# Nanobody variants against a mimivirus prolyl 4-hydroxylase domain

The target was the Fe2OG dioxygenase domain of a putative prolyl 4-hydroxylase from Acanthamoeba polyphaga mimivirus. The site lay mostly on β-strands, with neighbouring loops and a short stretch of helix completing it.

Target sequence: NAEDLQVVRYLPNQYYNEHHDSCCDSSKQCSEFIERGGQRILTVLIYLNNEFSDGHTYFPNLNQKFKPKTGDALVFYPLANNSNKCHPYSLHAGMPVTSGEKWIANLWFRE

The binder was a 124-residue nanobody, which started as: QVQLQESGGGLVQAGGSLRLSCTTSGFTSDIVLLSWFRQAPGEEREFVGAILRSSGRADYADSVKGRFTISRDNAKNTFYLQMNSLKTEDTAVYYCAKIEIKIDEFLVIVRMYWGQGTQVTVSS

Here is the predicted structure of the unmutated complex.
Amino acid sequence: NAEDLQVVRYLPNQYYNEHHDSCCDSSKQCSEFIERGGQRILTVLIYLNNEFSDGHTYFPNLNQKFKPKTGDALVFYPLANNSNKCHPYSLHAGMPVTSGEKWIANLWFRE
Amino acid sequence: QVQLQESGGGLVQAGGSLRLSCTTSGFTSDIVLLSWFRQAPGEEREFVGAILRSSGRADYADSVKGRFTISRDNAKNTFYLQMNSLKTEDTAVYYCAKIEIKIDEFLVIVRMYWGQGTQVTVSS
């Protein structure tokens, strides 16, 4: 229901390490995250431009890189089926940009 | 057949203001990202800003933060780009765009629609 929007710019040599979008441990921080707005159950990652080199979105447990065209999106479910555990295949990273500027929008949908 | 129409472009002096409008014929989904892009001659198209139709949450390119504001009027199927403190480097063709996201139990469909563009020229 609730939607978060984050627009991110990557300059050359910028990247984002491997991560999950959902909070999937039993920590107090994770419990508080979920209580305030619900868990993230769907990510829509939109590429807002394509005028950059590299900067793929990499899913290490699938060994797949994706660089969709402007206006296309990567869509994935961060949780394992019927579970509060992160889906192993939803682990992903923003690979380094080597030239140009990469613009993406993250839309997150919560339960 | 969803169409987007920009209006409000023109010539303005540096330091001035201009308001662009984008009207769409309708929406096919509840989740819609309403966006502005620009393209100067000989350059690649550049993201300017976007607003979620439902919540009004917006975000902007760093080069325009604090100077440009996106708003929407859902009753009129229209969204706006208010451009203040314009600089000569803001000269470009401005395009509105709409990204519709439909989420069903078994499908996620993402569709992007573009306007035709409107010229903004900022003179020194």
């Amino acid at each position: 229901n609730a939607e978060d929007l984050q627009v991110v710019r990557y300059l050359p040599n910028q990247y984002y390490n491997e991560h999950h979008d959902s909070c999937c441990d039993s920590s107090k921080q994770c419990s508080e995250f979920i209580e305030r707005g619900g868990q993230r159950i769907l990510t829509v990652l939109i590429y807002l431009n394509n005028e950059f080199s590299d900067g793929h979105t990499y899913f290490p447990n699938l060994n797949q890189k994706f660089k969709p065209k402007t206006g296309d999106a990567l869509v994935f479910y961060p949780l394992a089926n019927n579970s509060n555990k992160c889906h192993p295949y939803s682990l992903h990273a923003g690979m380094p940009v080597t030239s140009g500027e990469k613009w993406i929008a993250n839309l997150w949908f919560r339960e | 057949q969803v169409q987007l129409q920009e209006s409000g472009g023109g010539l303005v002096q540096a330091g001035g203001s201009l308001r662009l409008s984008c009207t769409t014929s309708g929406f096919t989904s509840d989740i819609v990202l309403l966006s502005w892009f620009r393209q100067a001659p000989g350059e690649e198209r550049e993201f300017v800003g976007a607003i979620l139709r439902s919540s009004g949450r917006a975000d902007y390119a760093d080069s325009v933060k604090g100077r440009f504001t996106i708003s929407r009027d859902n009753a009129k199927n229209t969204f706006y780009l208010q451009m203040n403190s314009l600089k000569t480097e803001d000269t470009a063709v401005y395009y509105c765009a709409k990204i519709e996201i439909k989420i069903d139990e078994f499908l996620v469909i993402v569709r992007m629609y573009w306007g035709q563009g409107t010229q903004v020229t900022v003179s020194s």

Each candidate was a single edit to the best design so far. All structures and binding effects came from computer modelling, and none was measured. Numbering runs sequentially along each chain and follows no antibody scheme.

## L52W

The binder's CDR2 residue Leu52 became a much larger tryptophan. The starting design had no reliable pose, so the leucine had no assignable partners. The candidate ranked lower and was set aside. It too lacked a dependable pose, leaving no contacts to explain the result.

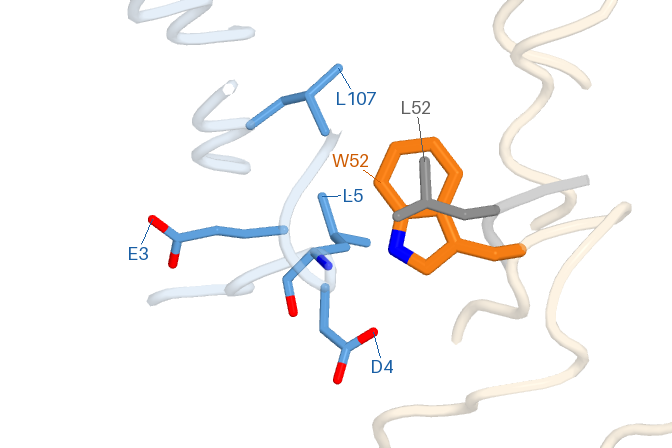
L52W near target Glu3, Asp4, Leu5 and Leu107, with the old side chain gray, the new one orange and target residues blue. Throughout, dashed lines are the polar contacts of just the one model drawn; the text follows the consensus of the predictions, so the two can differ.

## D59L

Also in CDR2, Asp59, whose partners were equally uncertain, was exchanged for an uncharged leucine. This was predicted to be damaging, and the aspartate stayed. The binder still could not be placed with confidence, so the cause remained unclear.

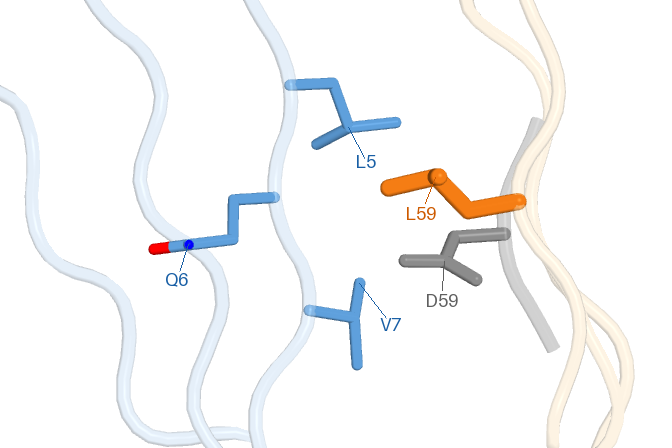
D59L beside target Leu5, Gln6 and Val7.

## I31L

In CDR1, Ile31, again without defined contacts, became its isomer leucine. The candidate ranked about level with the start and was not kept. It did yield a pose, with Leu31 against target Glu3, Leu107 and Phe109, but those contacts brought no evident advantage.

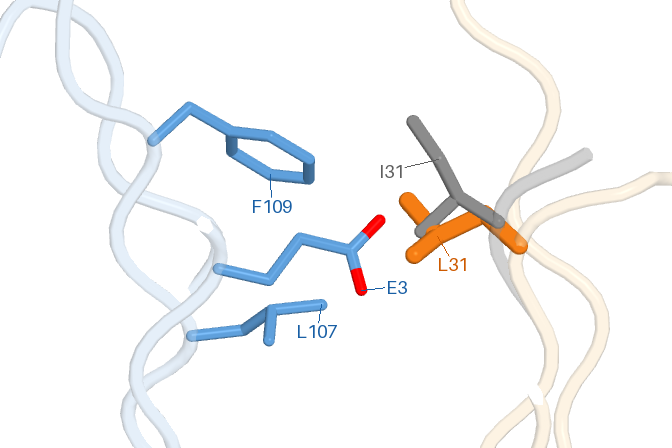
I31L with target Glu3, Leu107 and Phe109.

## E105G

Glycine replaced Glu105 in CDR3 of the still unplaced starting design. The edit was expected to enhance affinity and gave a new best design so far. Gly105 only grazed target Tyr77, so direct contact was an unlikely explanation. Removing the charge, or giving the loop glycine's wider range of backbone angles, may have helped CDR3 settle.

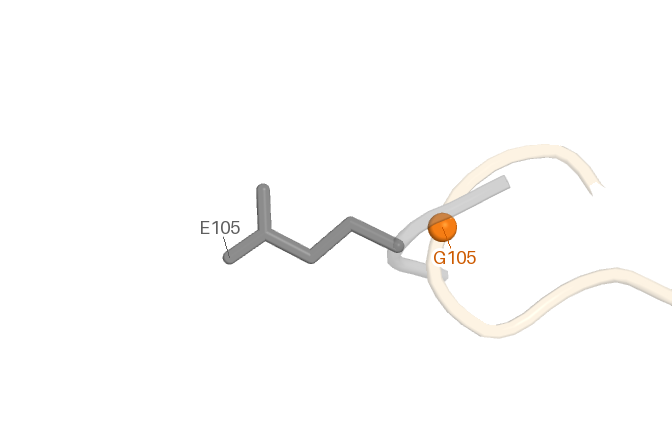
E105G, with no target residue close enough to be drawn.

## R57S

Arg57 in CDR2, which formed a salt bridge with target Asp4, was shortened to serine. The result was superior by the score and was carried forward. Ser57 rested against Asp4 and hydrogen-bonded to the backbone of target Leu5. In CDR3, Ile99 moved from target Ile46 to Gly71, while binder Ile101 picked up Ile46 and binder Val110 reached target Asp72. A short hydroxyl side chain probably allowed a closer fit than the long arginine, outweighing the lost charge pair.

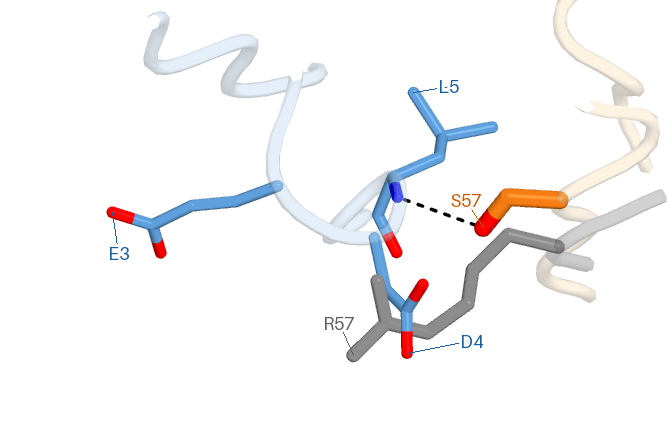
R57S next to target Glu3, Asp4 and Leu5.

## M112T

Late in CDR3, Met112 lay against target Thr70 and Gly71. Changing it to threonine was expected to reduce affinity, and methionine was retained. The candidate no longer had a trustworthy pose. A side chain branched at the β-carbon may have fitted poorly so near the target backbone.

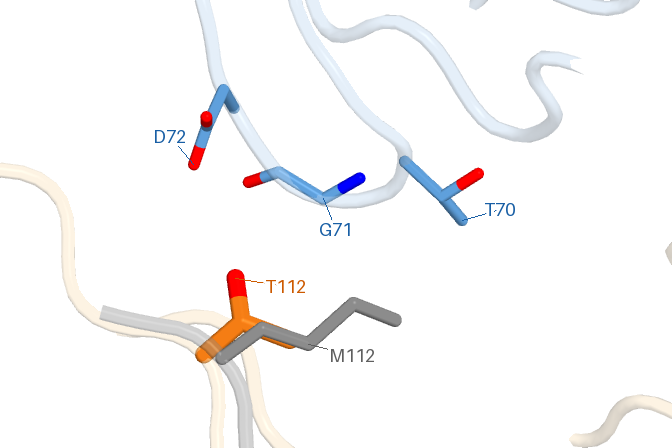
M112T by target Thr70, Gly71 and Asp72.

## L33I

Leu33 in CDR1, which spanned target Leu5 and Ile46, became isoleucine. This candidate was inferior by the score and was dropped. Ile33 kept Leu5 but lost Ile46. Binder Ile99 returned from target Gly71 to Ile46, and binder Val110 lost target Asp72. Leucine, branching farther from the backbone, apparently reached across this hydrophobic patch better.

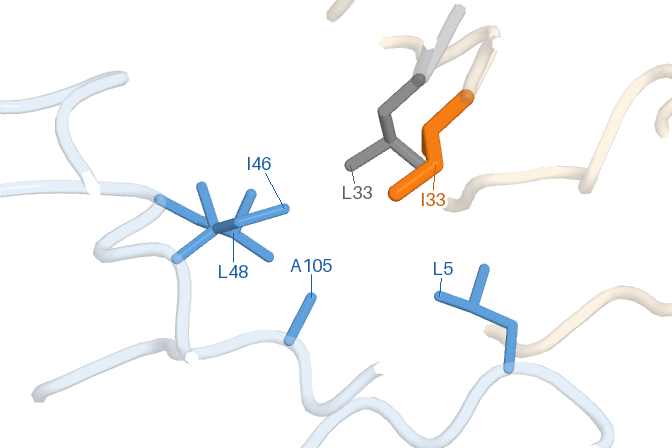
L33I among target Leu5, Ile46, Leu48 and Ala105.

## M112I

Binder Met112, still against target Thr70 and Gly71, was next changed to isoleucine. The candidate ranked far lower and was discarded. As with threonine, the pose became uncertain. Hydrophobicity alone was evidently insufficient, and the β-branch shared by both replacements was a plausible culprit.

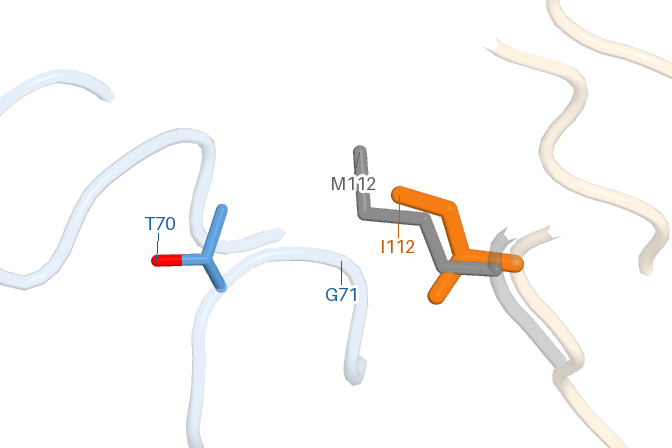
M112I near target Thr70 and Gly71.

## V108F

Val108 in CDR3 touched target Val75 and was enlarged to phenylalanine. The edit was predicted to be damaging and was not adopted. The ring kept Val75 and added target Leu42, so the contacts alone did not account for the decline. Its bulk may have been awkward for this stretch of the loop.

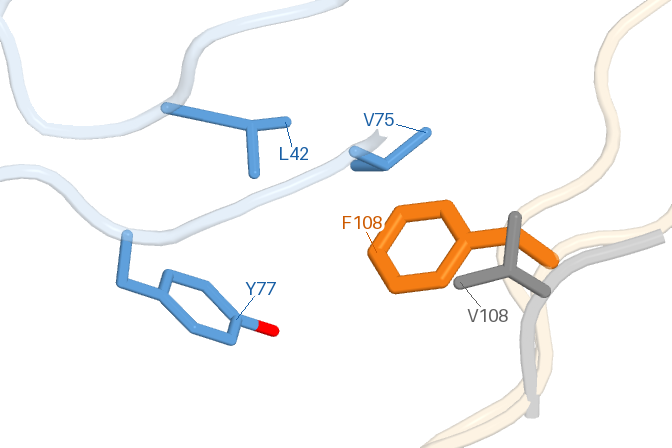
V108F with target Leu42, Val75 and Tyr77.

## I99L

At the base of CDR3, Ile99, in contact with target Gly71, became leucine. This was predicted to be strongly advantageous, and the candidate became the best design so far. Leu99 nestled against target Ile46 and Ala73, and the pose shifted. Binder Phe37 gained target Thr70, and binder Ile101 gained target Val44 and Val75. Meanwhile binder Phe47 and Ala61 left target Trp103, and Ser57 no longer leaned on target Asp4. Leucine's shape probably let CDR3 seat better on the hydrophobic strands.

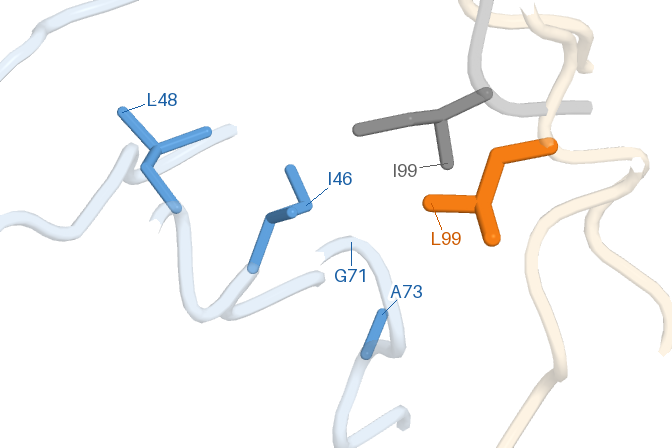
I99L amid target Ile46, Leu48, Gly71 and Ala73.

## M112Y

Binder Met112 now touched target Gly71 and made a backbone hydrogen bond to target Asp72. With tyrosine in its place, the candidate was far inferior by the score and was rejected. Tyr112 preserved both interactions, but binder Leu33 lost target Ile46 and binder Phe37 lost target Leu48. Accommodating the large ring may have loosened the neighbouring hydrophobic packing.

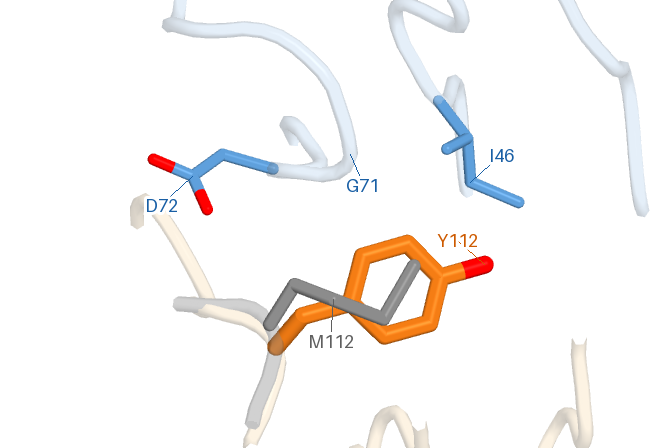
M112Y beside target Ile46, Gly71 and Asp72.

## A50F

Ala50 in CDR2, which just brushed target Leu5, became phenylalanine. The edit was predicted to be tolerated, with no clear gain, and alanine stayed. Phe50 covered target Leu5, Ile46 and Leu48, but binder Leu33 lost Leu5 and Ile46, and binder Phe37 lost target Thr70. The ring seemed mainly to take over surface that was already occupied.

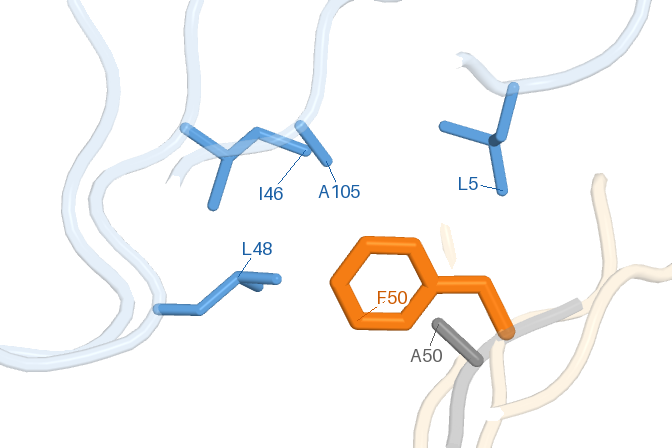
A50F with target Leu5, Ile46, Leu48 and Ala105.

## R111K

Arg111 in CDR3, salt-bridged to target Asp72, was swapped for lysine. The ranking was essentially unchanged, so arginine remained. Lys111 lay against Asp72 and maintained the bridge, suggesting that either positive group could serve.

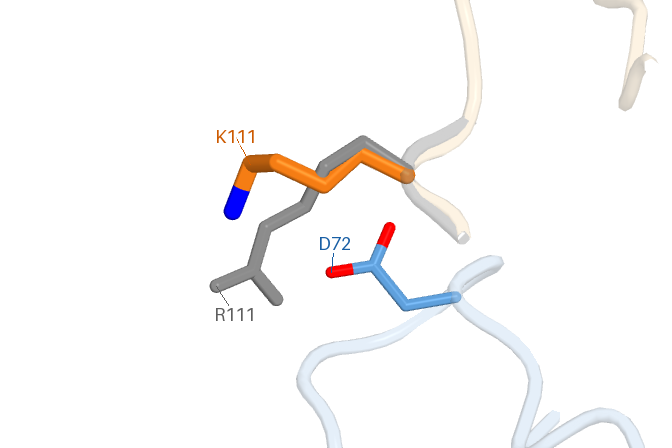
R111K next to target Asp72.

## F106P

Proline replaced Phe106 in CDR3. The phenylalanine had sat among target Phe76, Tyr77, His87, Tyr89 and Ser90, with a main-chain hydrogen bond to the Tyr77 backbone. The edit was expected to reduce affinity sharply and was not kept. No reliable pose survived. Proline lacks both an aromatic ring and a backbone NH, and it restricts the chain, so any of these differences could have contributed.

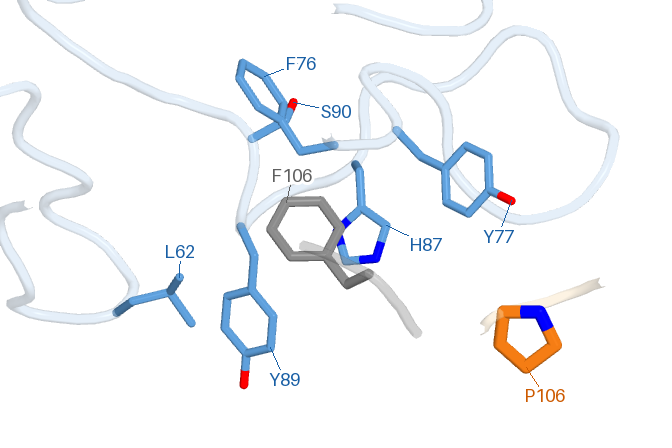
F106P laid onto the earlier design's pose, with target Phe76, Tyr77, His87, Tyr89 and Ser90.

## I31Y

Binder Ile31, by now resting on target Phe109, became tyrosine. The candidate was comparable by the score, and isoleucine was retained. Tyr31 touched the same phenylalanine and found no new partner. Together with the earlier leucine, this suggested a position fairly indifferent to side-chain shape.

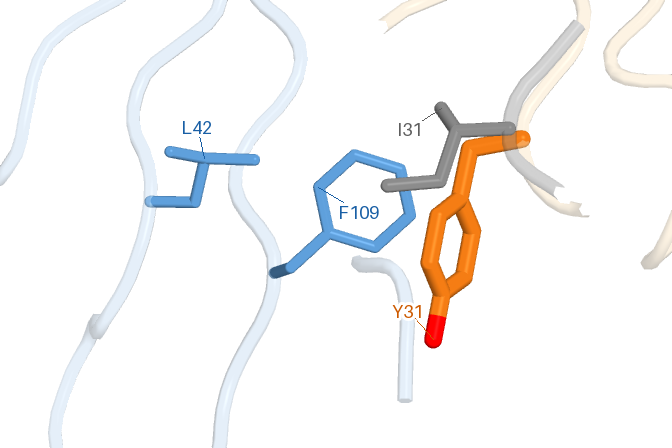
I31Y near target Leu42 and Phe109.

## L99S

Binder Leu99, against target Ile46 and Ala73, was reduced to a small, polar serine. This was predicted to be severely damaging, and leucine stayed. Ser99 made no persistent contact with the target. The position appeared to need nonpolar bulk and, given the comparison with isoleucine, a particular shape as well.

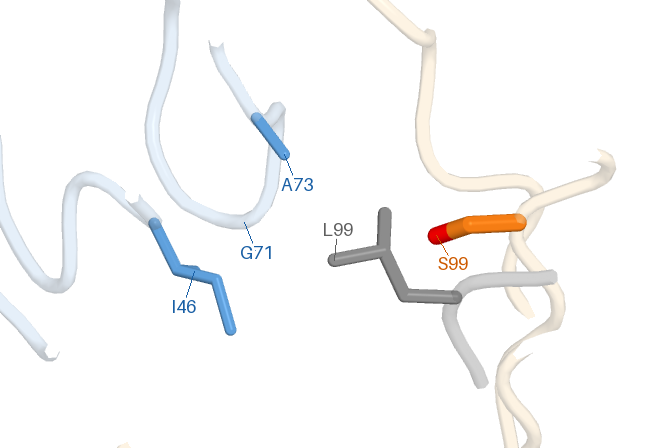
L99S by target Ile46, Gly71 and Ala73.

## M112P

Proline was substituted for binder Met112, which touched target Gly71 and hydrogen-bonded through its backbone to Asp72. The candidate ranked about the same and was not carried forward. Pro112 lay against both residues without the hydrogen bond. Binder Ile109 gained target Asp72, while binder Leu99 lost target Ile46. The bond thus seemed dispensable, and the compact ring perhaps fitted where β-branched and aromatic side chains had not.

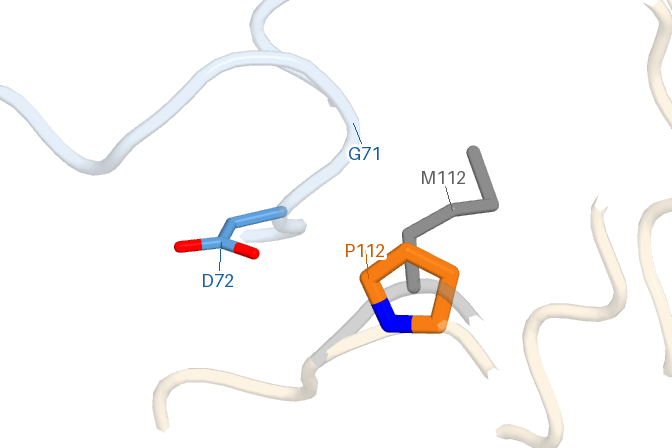
M112P beside target Gly71 and Asp72.

## V110K

Val110 in CDR3 paired its backbone with target Ala73 and touched target Val75. Lysine at this position ranked lower and was set aside. Lys110 retained both interactions, but binder Phe106 lost target Phe76. A long, charged side chain may have suited this nonpolar strand less well and disturbed the loop farther along.

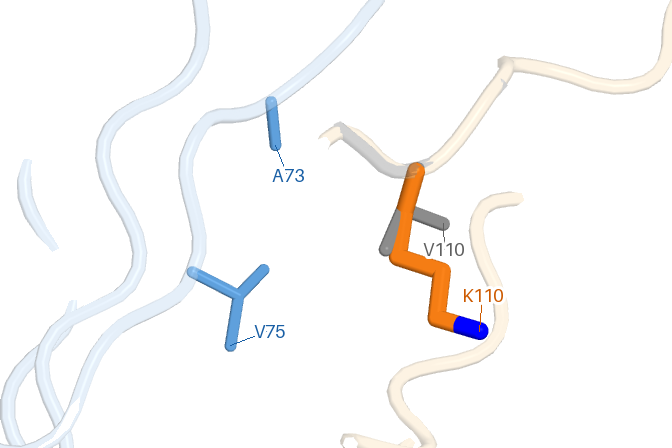
V110K with target Ala73 and Val75.

## R111H

Binder Arg111, the salt-bridge partner of target Asp72, became histidine. The edit was predicted to be tolerated but offered no advantage, so it was not adopted. His111 lay against Asp72 and hydrogen-bonded to it. A polar partner apparently sufficed, even without a salt bridge.

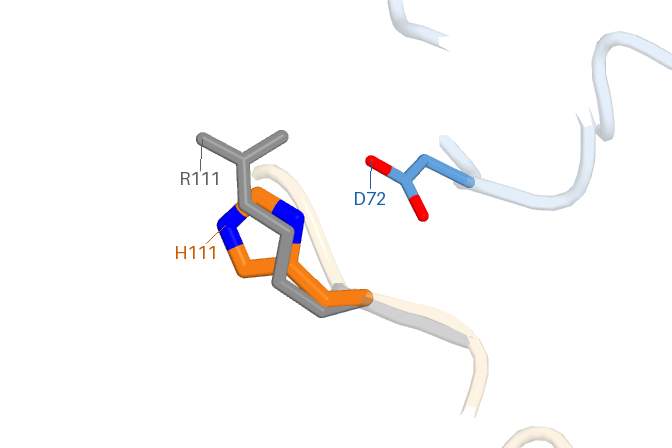
R111H near target Asp72.

## The design with R57S, I99L and E105G

The best design overall combined E105G, R57S and I99L. It ranked far higher than the start and had a confidently predicted interface.

Final sequence: QVQLQESGGGLVQAGGSLRLSCTTSGFTSDIVLLSWFRQAPGEEREFVGAILRSSGSADYADSVKGRFTISRDNAKNTFYLQMNSLKTEDTAVYYCAKLEIKIDGFLVIVRMYWGQGTQVTVSS

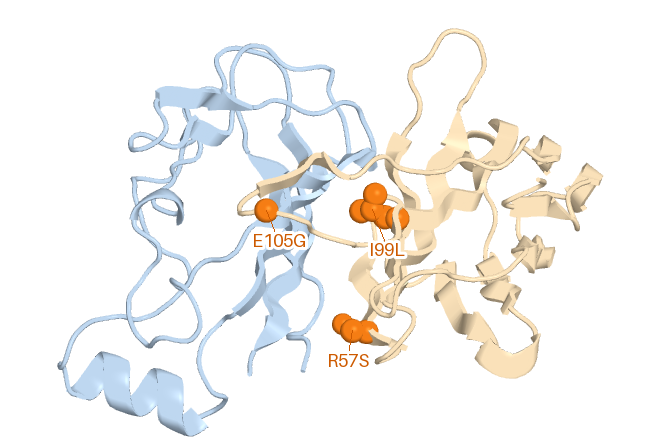
The final complex, with the target pale blue, the binder pale orange and the side chains that differ from the start as orange spheres.

## What the predictions favored for this target

The predictions favored a CDR3 that ran alongside a target strand, with binder Phe106, Val108 and Val110 pairing backbone to backbone with target Tyr77, Val75 and Ala73, respectively. Phenylalanine at 106 occupied a largely aromatic patch, and valine was preferred to the alternatives tried at 108 and 110. Binder Ile101, Ile103, Leu107 and Ile109 added hydrophobic contacts, as did framework Phe37 and Phe47, although none of these was varied.

Leucine was favored over isoleucine at binder positions 99 and 33, both facing target Ile46. Glycine was preferred to glutamate at 105. In CDR2, the preferred residues were short and polar, with Ser57 and Asp59 hydrogen-bonding to the target backbone at Leu5 and Val7. There was more latitude elsewhere in the binder: arginine, lysine or histidine served at 111, methionine or proline at 112, isoleucine, leucine or tyrosine at 31, and alanine or phenylalanine at 50.

The predictions weighed most heavily against serine at binder position 99, proline at 106, and isoleucine or tyrosine at 112. They also disfavored threonine at 112, lysine at 110, leucine at 59, and the larger aromatics tried at 52 and 108. Overall, they rewarded well-fitting nonpolar side chains around the paired backbone, and no edit that added bulk improved the ranking.